The starting design is a 64-residue minibinder that lays its first strand alongside a target strand, pairing backbone to backbone, while the rest of its sheet and its helix cover the neighbouring target helices. The target is an ArnR1-like winged helix-turn-helix domain-containing protein from a Candidatus Bathyarchaeota archaeon.

Target sequence: MKGIRVVYRKGSSEVEITGENVNDVKEMIKYIPEIYLELEKTENRLVELKSTLSLIPGFVKYDEEGKPVLSVREEFLTSREAIILILKFAENGLKSSEIGEQLSKSGIVSVGYPSRLSEMLREGIVTRNELGNYVLTEKGKIIADEITTRLEEVALR

Starting binder: NSSRIAYIRITKRVPVKDKKLLKIIKKKLNGIYVIKEKDGRPLIKSVLIEGDEIILQVTLVIKN

All structures and binding changes here are a computer model's predictions, not measurements.

## Mutant 1: position 37

The mutation is glutamate 37 to lysine, on the binder's second strand, where the glutamate has no steady target contact. Predicted affinity goes up, making this the current lead. Lys37 forms salt bridges with target Glu34 and Glu38, so the likely gain is a positive charge replacing a negative one beside an acidic patch.

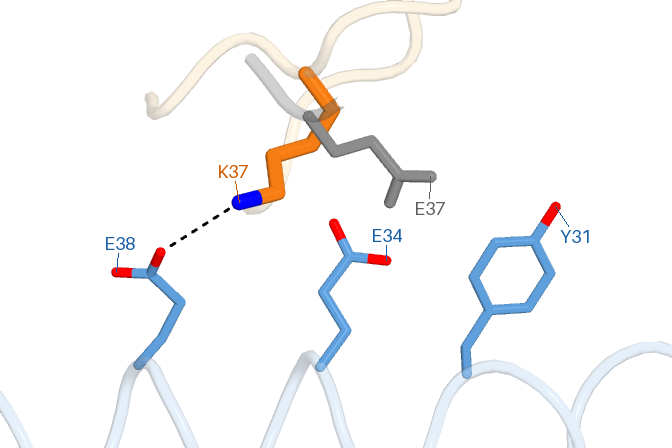
Glutamate 37 to lysine, with the old side chain gray, the new one orange, and target Tyr31, Glu34 and Glu38 blue. In every panel, a dashed line is a polar contact in that particular model; only those that persist from model to model count as bonds in the text.

## Mutant 2: positions 28 and 60

Next come lysine 28 to glutamate in the helix and leucine 60 to phenylalanine on strand 4. Lys28 touches target Leu156, and Leu60 touches target Met28 and Tyr31. Predicted binding seems weaker than for the current lead. Phe60 keeps only Tyr31, and Glu28 just brushes target Arg45 and Leu49. Lost packing at either site could be responsible.

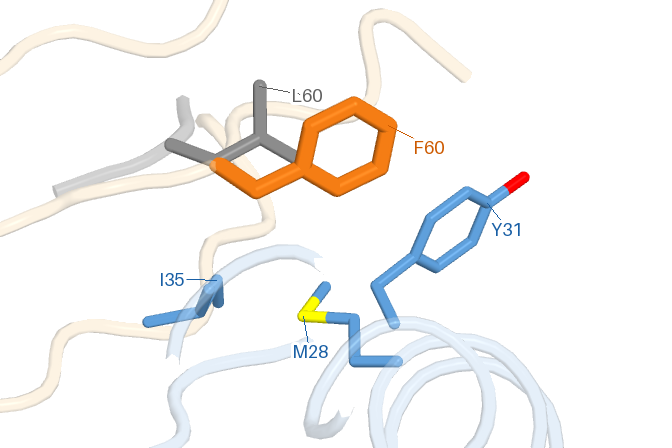
Leucine 60 to phenylalanine, with target Met28, Tyr31 and Ile35.

## Mutant 3: positions 6, 10 and 13

Strand 1 takes alanine 6 to valine, isoleucine 10 to tyrosine and arginine 13 to leucine. On the target, Ala6 touches Asp24 and Met28, Ile10 sits among Val15, Ile35, Tyr36 and Leu39, and Arg13 pairs with Ser12. This is a far weaker predicted binder than the current lead. Tyr10 keeps its neighbours and adds target Ser13, Val6 trades Asp24 for target Gly19, and Leu13 stays paired. The ring may crowd its hydrophobic site, but the contacts don't explain so large a drop.

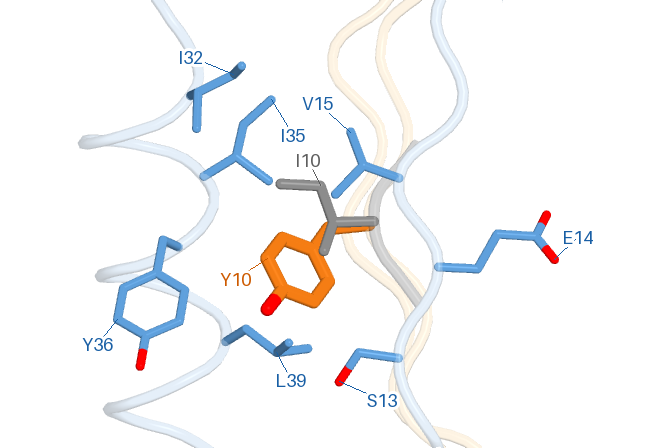
Isoleucine 10 to tyrosine, with target Ser13, Val15, Ile35, Tyr36 and Leu39.

## Mutant 4: positions 9 and 21

This one combines arginine 9 to tyrosine on strand 1 with leucine 21 to proline in the helix. Arg9 salt-bridges target Glu16, while Leu21 rests on target Leu49, Lys50 and Leu53. The modelled complex suggests looser binding. Tyr9 keeps the backbone pairing without the salt bridge, and Pro21, a poor helix former, has no steady contact. Both plausibly cost something.

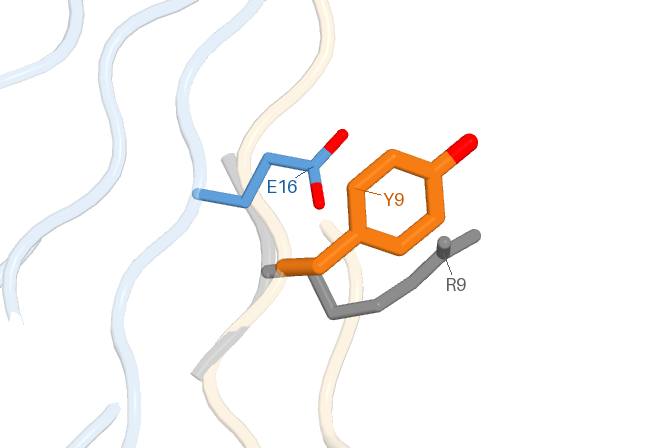
Arginine 9 to tyrosine, with target Glu16.

## Mutant 5: positions 11, 41 and 58

Across the sheet, the mutations are threonine 11 to isoleucine, arginine 41 to leucine and valine 58 to tryptophan. Thr11 pairs with target Glu14, Arg41 hydrogen-bonds to target Tyr31, and Val58 meets target Ile35, Glu38 and Leu39. Predicted affinity falls sharply, and the binder cannot be placed reliably. My guess is that tryptophan is too bulky against the target helix, though nothing isolates it.

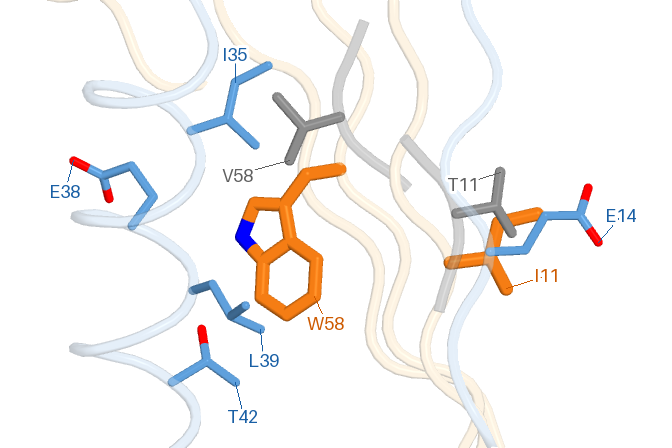
Valine 58 to tryptophan and threonine 11 to isoleucine, with target Glu14, Ile35, Glu38, Leu39 and Thr42.

## Mutant 6: position 25

Isoleucine 25 to valine shortens a helix residue lying against target Leu46. Computed binding strength seems level with the current lead, which stays. Val25 only grazes Leu46, suggesting that this contact contributes little.

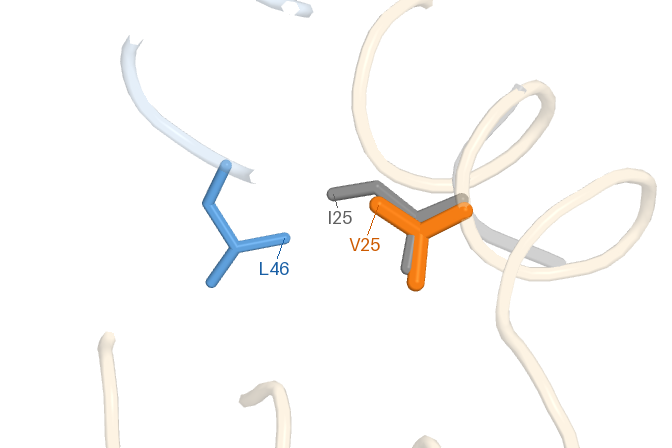
Isoleucine 25 to valine near target Leu46, with the old binder overlaid on the new pose.

## Mutant 7: positions 7, 13 and 24

Here we have tyrosine 7 to methionine and arginine 13 to tyrosine on strand 1, plus isoleucine 24 to alanine in the helix. On the target, Tyr7 hydrogen-bonds to Glu16 and Thr18, Arg13 pairs with Ser12, and Ile24 touches Leu53 and Leu156. The result is a stronger predicted binder and becomes the current lead.

Met7 and Tyr13 preserve the backbone pairing and lie against Glu16 and Ser12 respectively, while Ala24 still reaches Leu53. New hydrogen bonds link binder Ile5 to target Glu20 and binder Asn64 to target Asp24. The strand may sit better overall, but no single mutation can take the credit.

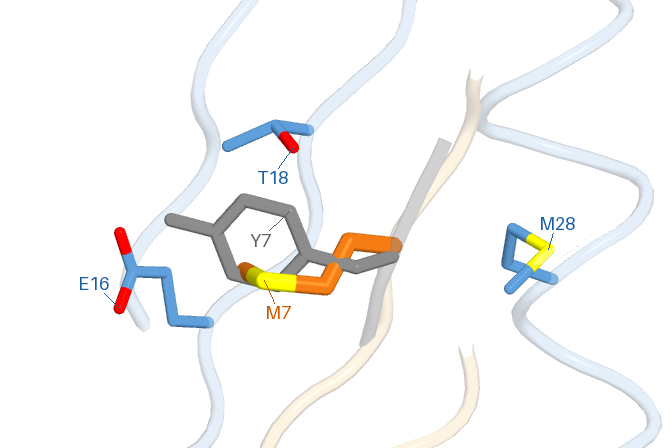
Tyrosine 7 to methionine, with target Glu16, Thr18 and Met28.

## Mutant 8: positions 6 and 41

Alanine 6 to leucine comes with arginine 41 to methionine on strand 3. Ala6 touches target Met28, and Arg41 hydrogen-bonds to target Tyr31. The model suggests essentially unchanged binding, and neither is kept. Leu6 adds target Asp24, while Met41 lets go of Tyr31. These effects may be small or may cancel.

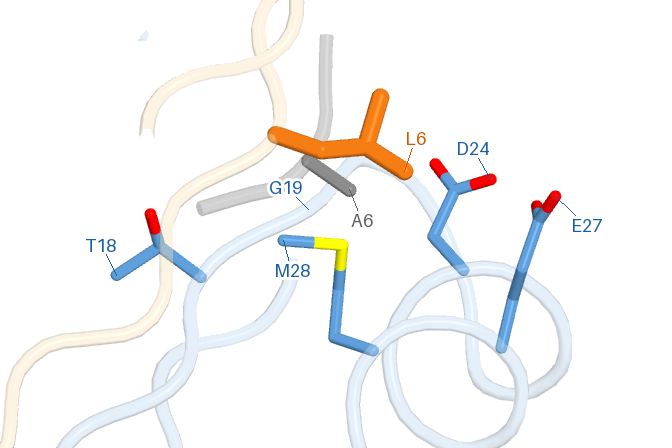
Alanine 6 to leucine, with target Asp24, Glu27 and Met28.

## Mutant 9: positions 8, 14 and 29

The set is isoleucine 8 to tyrosine and valine 14 to leucine on strand 1, with leucine 29 to phenylalanine in the helix. Ile8 nestles among target Ile17, Met28, Ile32 and Ile35, Val14 skims target Glu43, and Leu29 meets target Arg45, Leu46 and Leu49. Predicted affinity drops steeply, with no trustworthy pose. Forcing a large, polar-tipped tyrosine into that greasy cluster is a plausible but unproven cause.

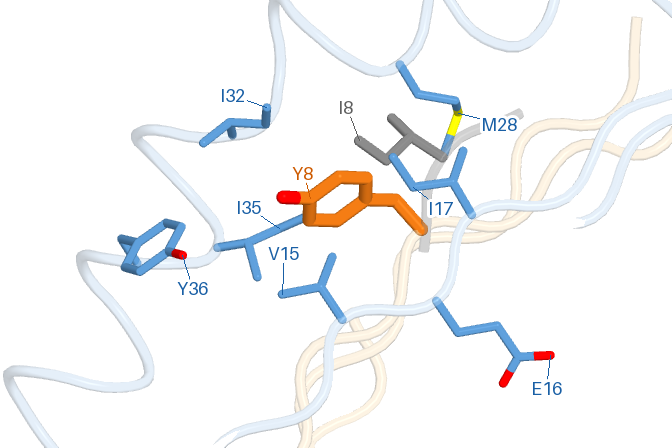
Isoleucine 8 to tyrosine, with target Ile17, Met28, Ile32 and Ile35.

## Mutant 10: positions 20 and 25

In the helix, lysine 20 to arginine joins isoleucine 25 to valine. Lys20 hardly reaches target Leu53, and Ile25 rests on target Leu46. Predicted binding strength is higher, so both enter the current lead. Arg20 lies against Leu53 and hydrogen-bonds to its backbone, while Val25 makes only glancing contacts. Since the valine alone is neutral in an earlier lead, arginine probably supplies the gain.

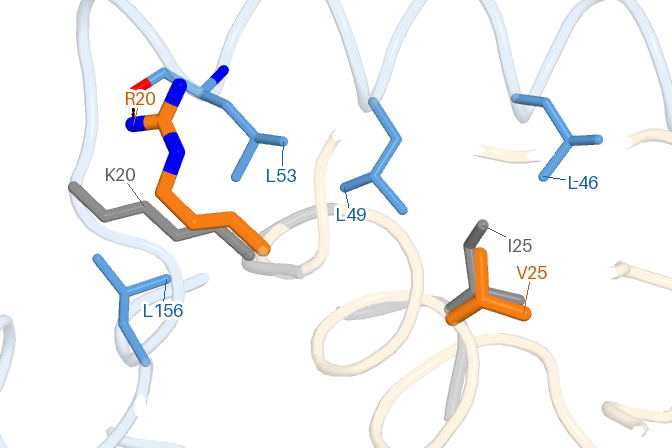
Lysine 20 to arginine and isoleucine 25 to valine near target Leu46, Leu49 and Leu53, with the old binder overlaid on the new pose.

## Mutant 11: positions 20 and 45

Arginine 20 to isoleucine changes that same Leu53 contact, and lysine 45 to histidine changes a strand 3 residue hydrogen-bonded to target Thr42. This binder is predicted to be weaker than the current lead. Ile20 still touches Leu53, but both hydrogen bonds disappear, which likely explains the loss.

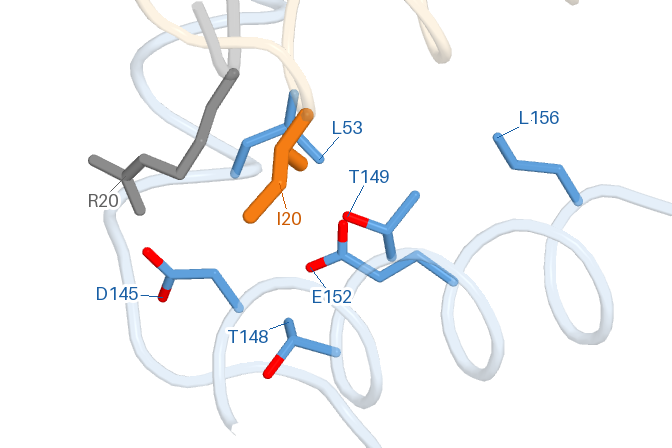
Arginine 20 to isoleucine, with target Leu53, Glu152 and Leu156.

## Mutant 12: positions 10 and 54

Isoleucine 10 to glutamine is paired with isoleucine 54 to methionine on strand 4. Ile10 occupies its hydrophobic site, and Ile54 touches target Leu46. The modelled complex suggests no real change in binding, so the current lead stays. Gln10 loses target Ile35 and Tyr36 but hydrogen-bonds to target Ser13, perhaps in compensation. Met54 keeps Leu46.

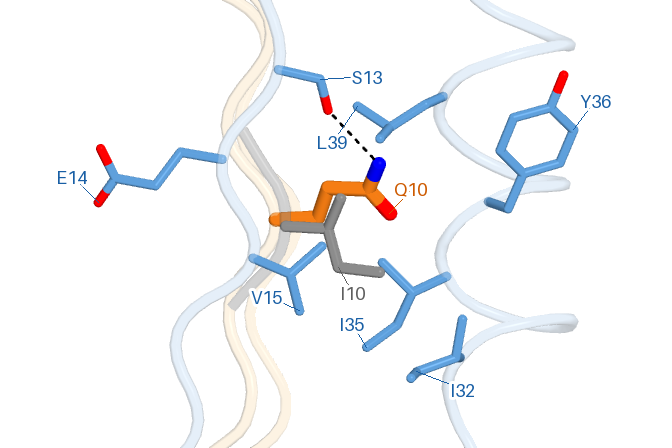
Isoleucine 10 to glutamine, with target Ser13, Val15, Ile35, Tyr36 and Leu39.

## Mutant 13: positions 6 and 11

Strand 1 takes alanine 6 to threonine and threonine 11 to glutamate. Ala6 touches target Met28, and Thr11 pairs with target Glu14. Predicted affinity goes down. Thr6 adds target Asp24, and Glu11 stays paired but brings its negative charge close to Glu14, making repulsion a likely contributor.

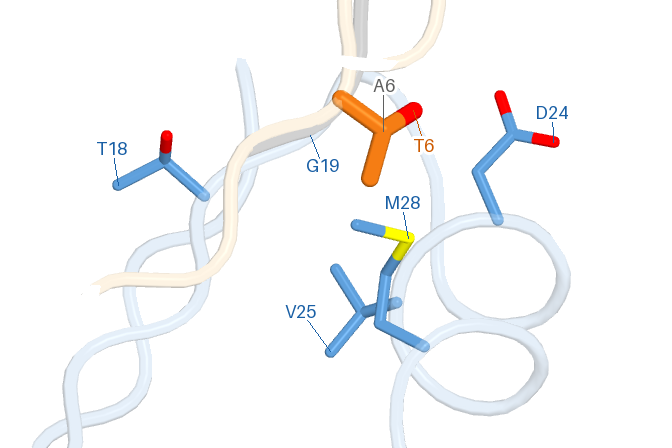
Alanine 6 to threonine, with target Asp24, Val25 and Met28.

## Mutant 14: positions 47 and 60

Valine 47 to glutamine on strand 3 accompanies leucine 60 to glycine. Val47 grazes target Thr42, and Leu60 covers target Met28 and Tyr31. Computed binding strength is far below the current lead's, and no dependable pose emerges. Glycine removes the hydrophobic side chain and may also destabilize the sheet, so it is my main suspect.

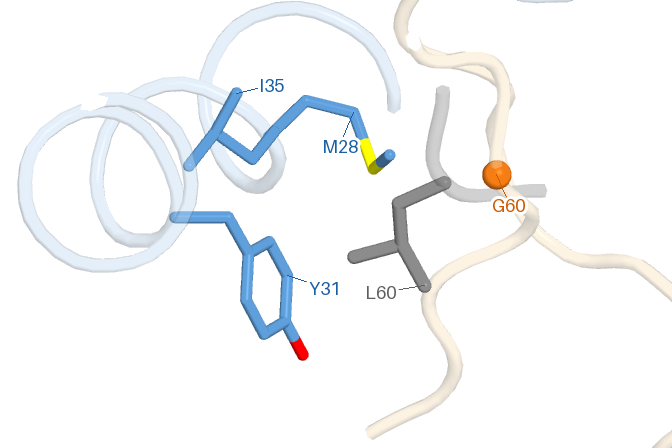
Leucine 60 to glycine near target Met28, Tyr31 and Ile35, with the mutant overlaid on the earlier pose.

## Mutant 15: positions 28 and 62

The mutations are lysine 28 to glutamine and, on strand 4, isoleucine 62 to histidine. Lys28 brushes target Leu49, and Ile62 contacts target Met28 and Tyr31. The binder is predicted to be comparable and is not carried forward. His62 keeps both contacts and hydrogen-bonds to Tyr31, while Gln28 stays peripheral. This edge apparently tolerates some polarity.

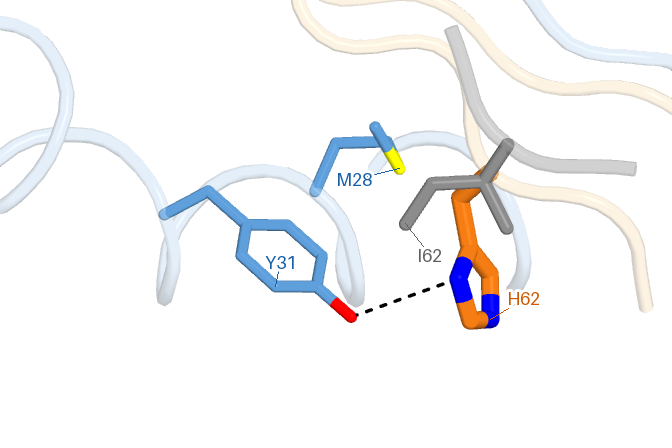
Isoleucine 62 to histidine, with target Met28 and Tyr31.

## Mutant 16: positions 5, 10 and 47

This combines isoleucine 5 to methionine, isoleucine 10 to leucine and valine 47 to alanine. Ile5 on strand 1 makes a backbone hydrogen bond to target Glu20, Ile10's neighbours include target Val15, and Val47 skims target Thr42. The model suggests looser binding. Met5 loses the hydrogen bond and Leu10 loses Val15, either of which could matter. Ala47 still skims Thr42.

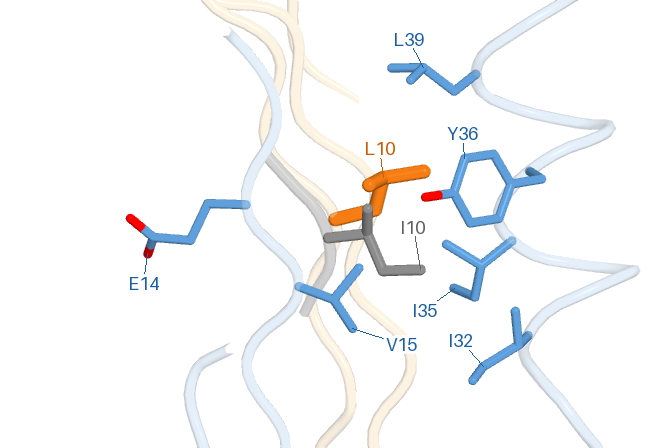
Isoleucine 10 to leucine, with target Val15, Ile35, Tyr36 and Leu39.

## Mutant 17: positions 11, 21 and 56

Here it is threonine 11 to arginine, leucine 21 to glutamate and, on strand 4, leucine 56 to tyrosine. On the target, Thr11 pairs with Glu14, Leu21 touches Leu49, Lys50 and Leu53, and Leu56 touches Thr42 and Leu46. Predicted affinity is far down, and the binder shifts. Tyr56 now meets target Ile35, Glu38 and Leu39, and Glu21 loses Leu49. Arg11 stays paired, but binder Tyr13 no longer pairs with target Ser12. Added bulk and charge on the hydrophobic face may drive the move.

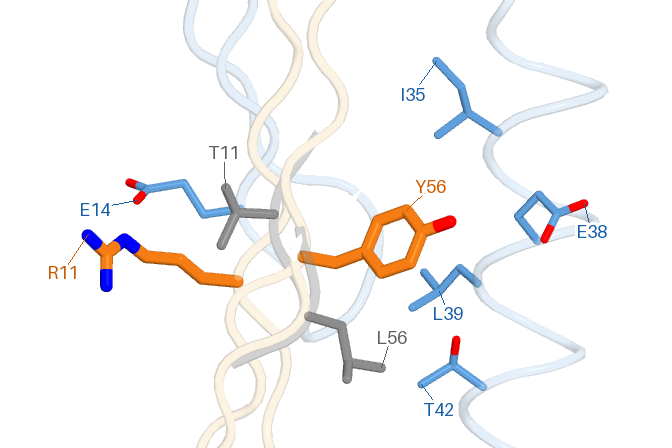
Leucine 56 to tyrosine and threonine 11 to arginine near target Glu14, Ile35, Glu38 and Leu39, with the old binder overlaid on the new pose.

## Mutant 18: positions 21, 37 and 41

The mutations are leucine 21 to phenylalanine, lysine 37 to tyrosine and arginine 41 to methionine. On the target, Leu21 touches Leu49, Lys50 and Leu53, Lys37 bridges Glu34 and Glu38, and Arg41 hydrogen-bonds to Tyr31. Predicted binding seems level with the current lead, which stays. Phe21 adds target Leu46, Tyr37 touches Tyr31 and hydrogen-bonds to Glu34, and Met41 hardly engages. The extra packing may offset the lost salt bridges.

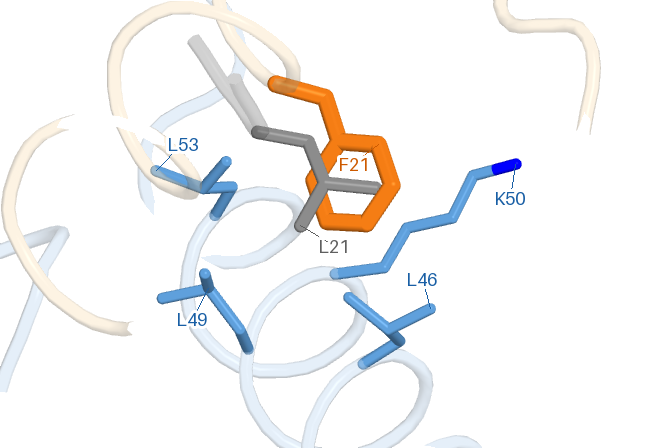
Leucine 21 to phenylalanine, with target Leu46, Leu49, Lys50 and Leu53.

## What this target wants

The best design is mutant 10, predicted to bind far better than the start. It carries Met7, Tyr13, Arg20, Ala24, Val25 and Lys37.

Final binder: NSSRIAMIRITKYVPVKDKRLLKAVKKKLNGIYVIKKKDGRPLIKSVLIEGDEIILQVTLVIKN

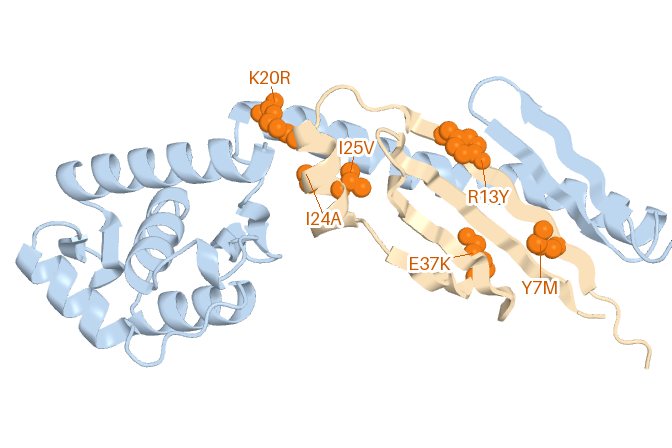
The whole final complex, with the target pale blue, the binder pale orange and side chains that differ from the start as orange spheres.

The predictions favor a binder strand whose positions 7, 9, 11 and 13 pair with the backbone of target Thr18, Glu16, Glu14 and Ser12. Beside it, they favor medium-sized aliphatic side chains at binder positions 8, 10, 56, 58 and 60, although glutamine at 10 is tolerated in one combination. Binder position 21 does best with leucine or phenylalanine against the target helix.

Around that core, the predictions favor long, positive side chains: Lys37 for target Glu34 and Glu38, and probably Arg20 for the backbone of target Leu53. Binder Arg9 and Lys45 also look worth keeping, while positions 25, 41, 54 and 62 appear more forgiving.

They disfavor large aromatics in the core, glycine at 60, proline or glutamate at 21, and a negative charge at 11, where every mutant replacing threonine fares worse. Those warnings all come from combined mutations, so the blame on any one residue remains an inference.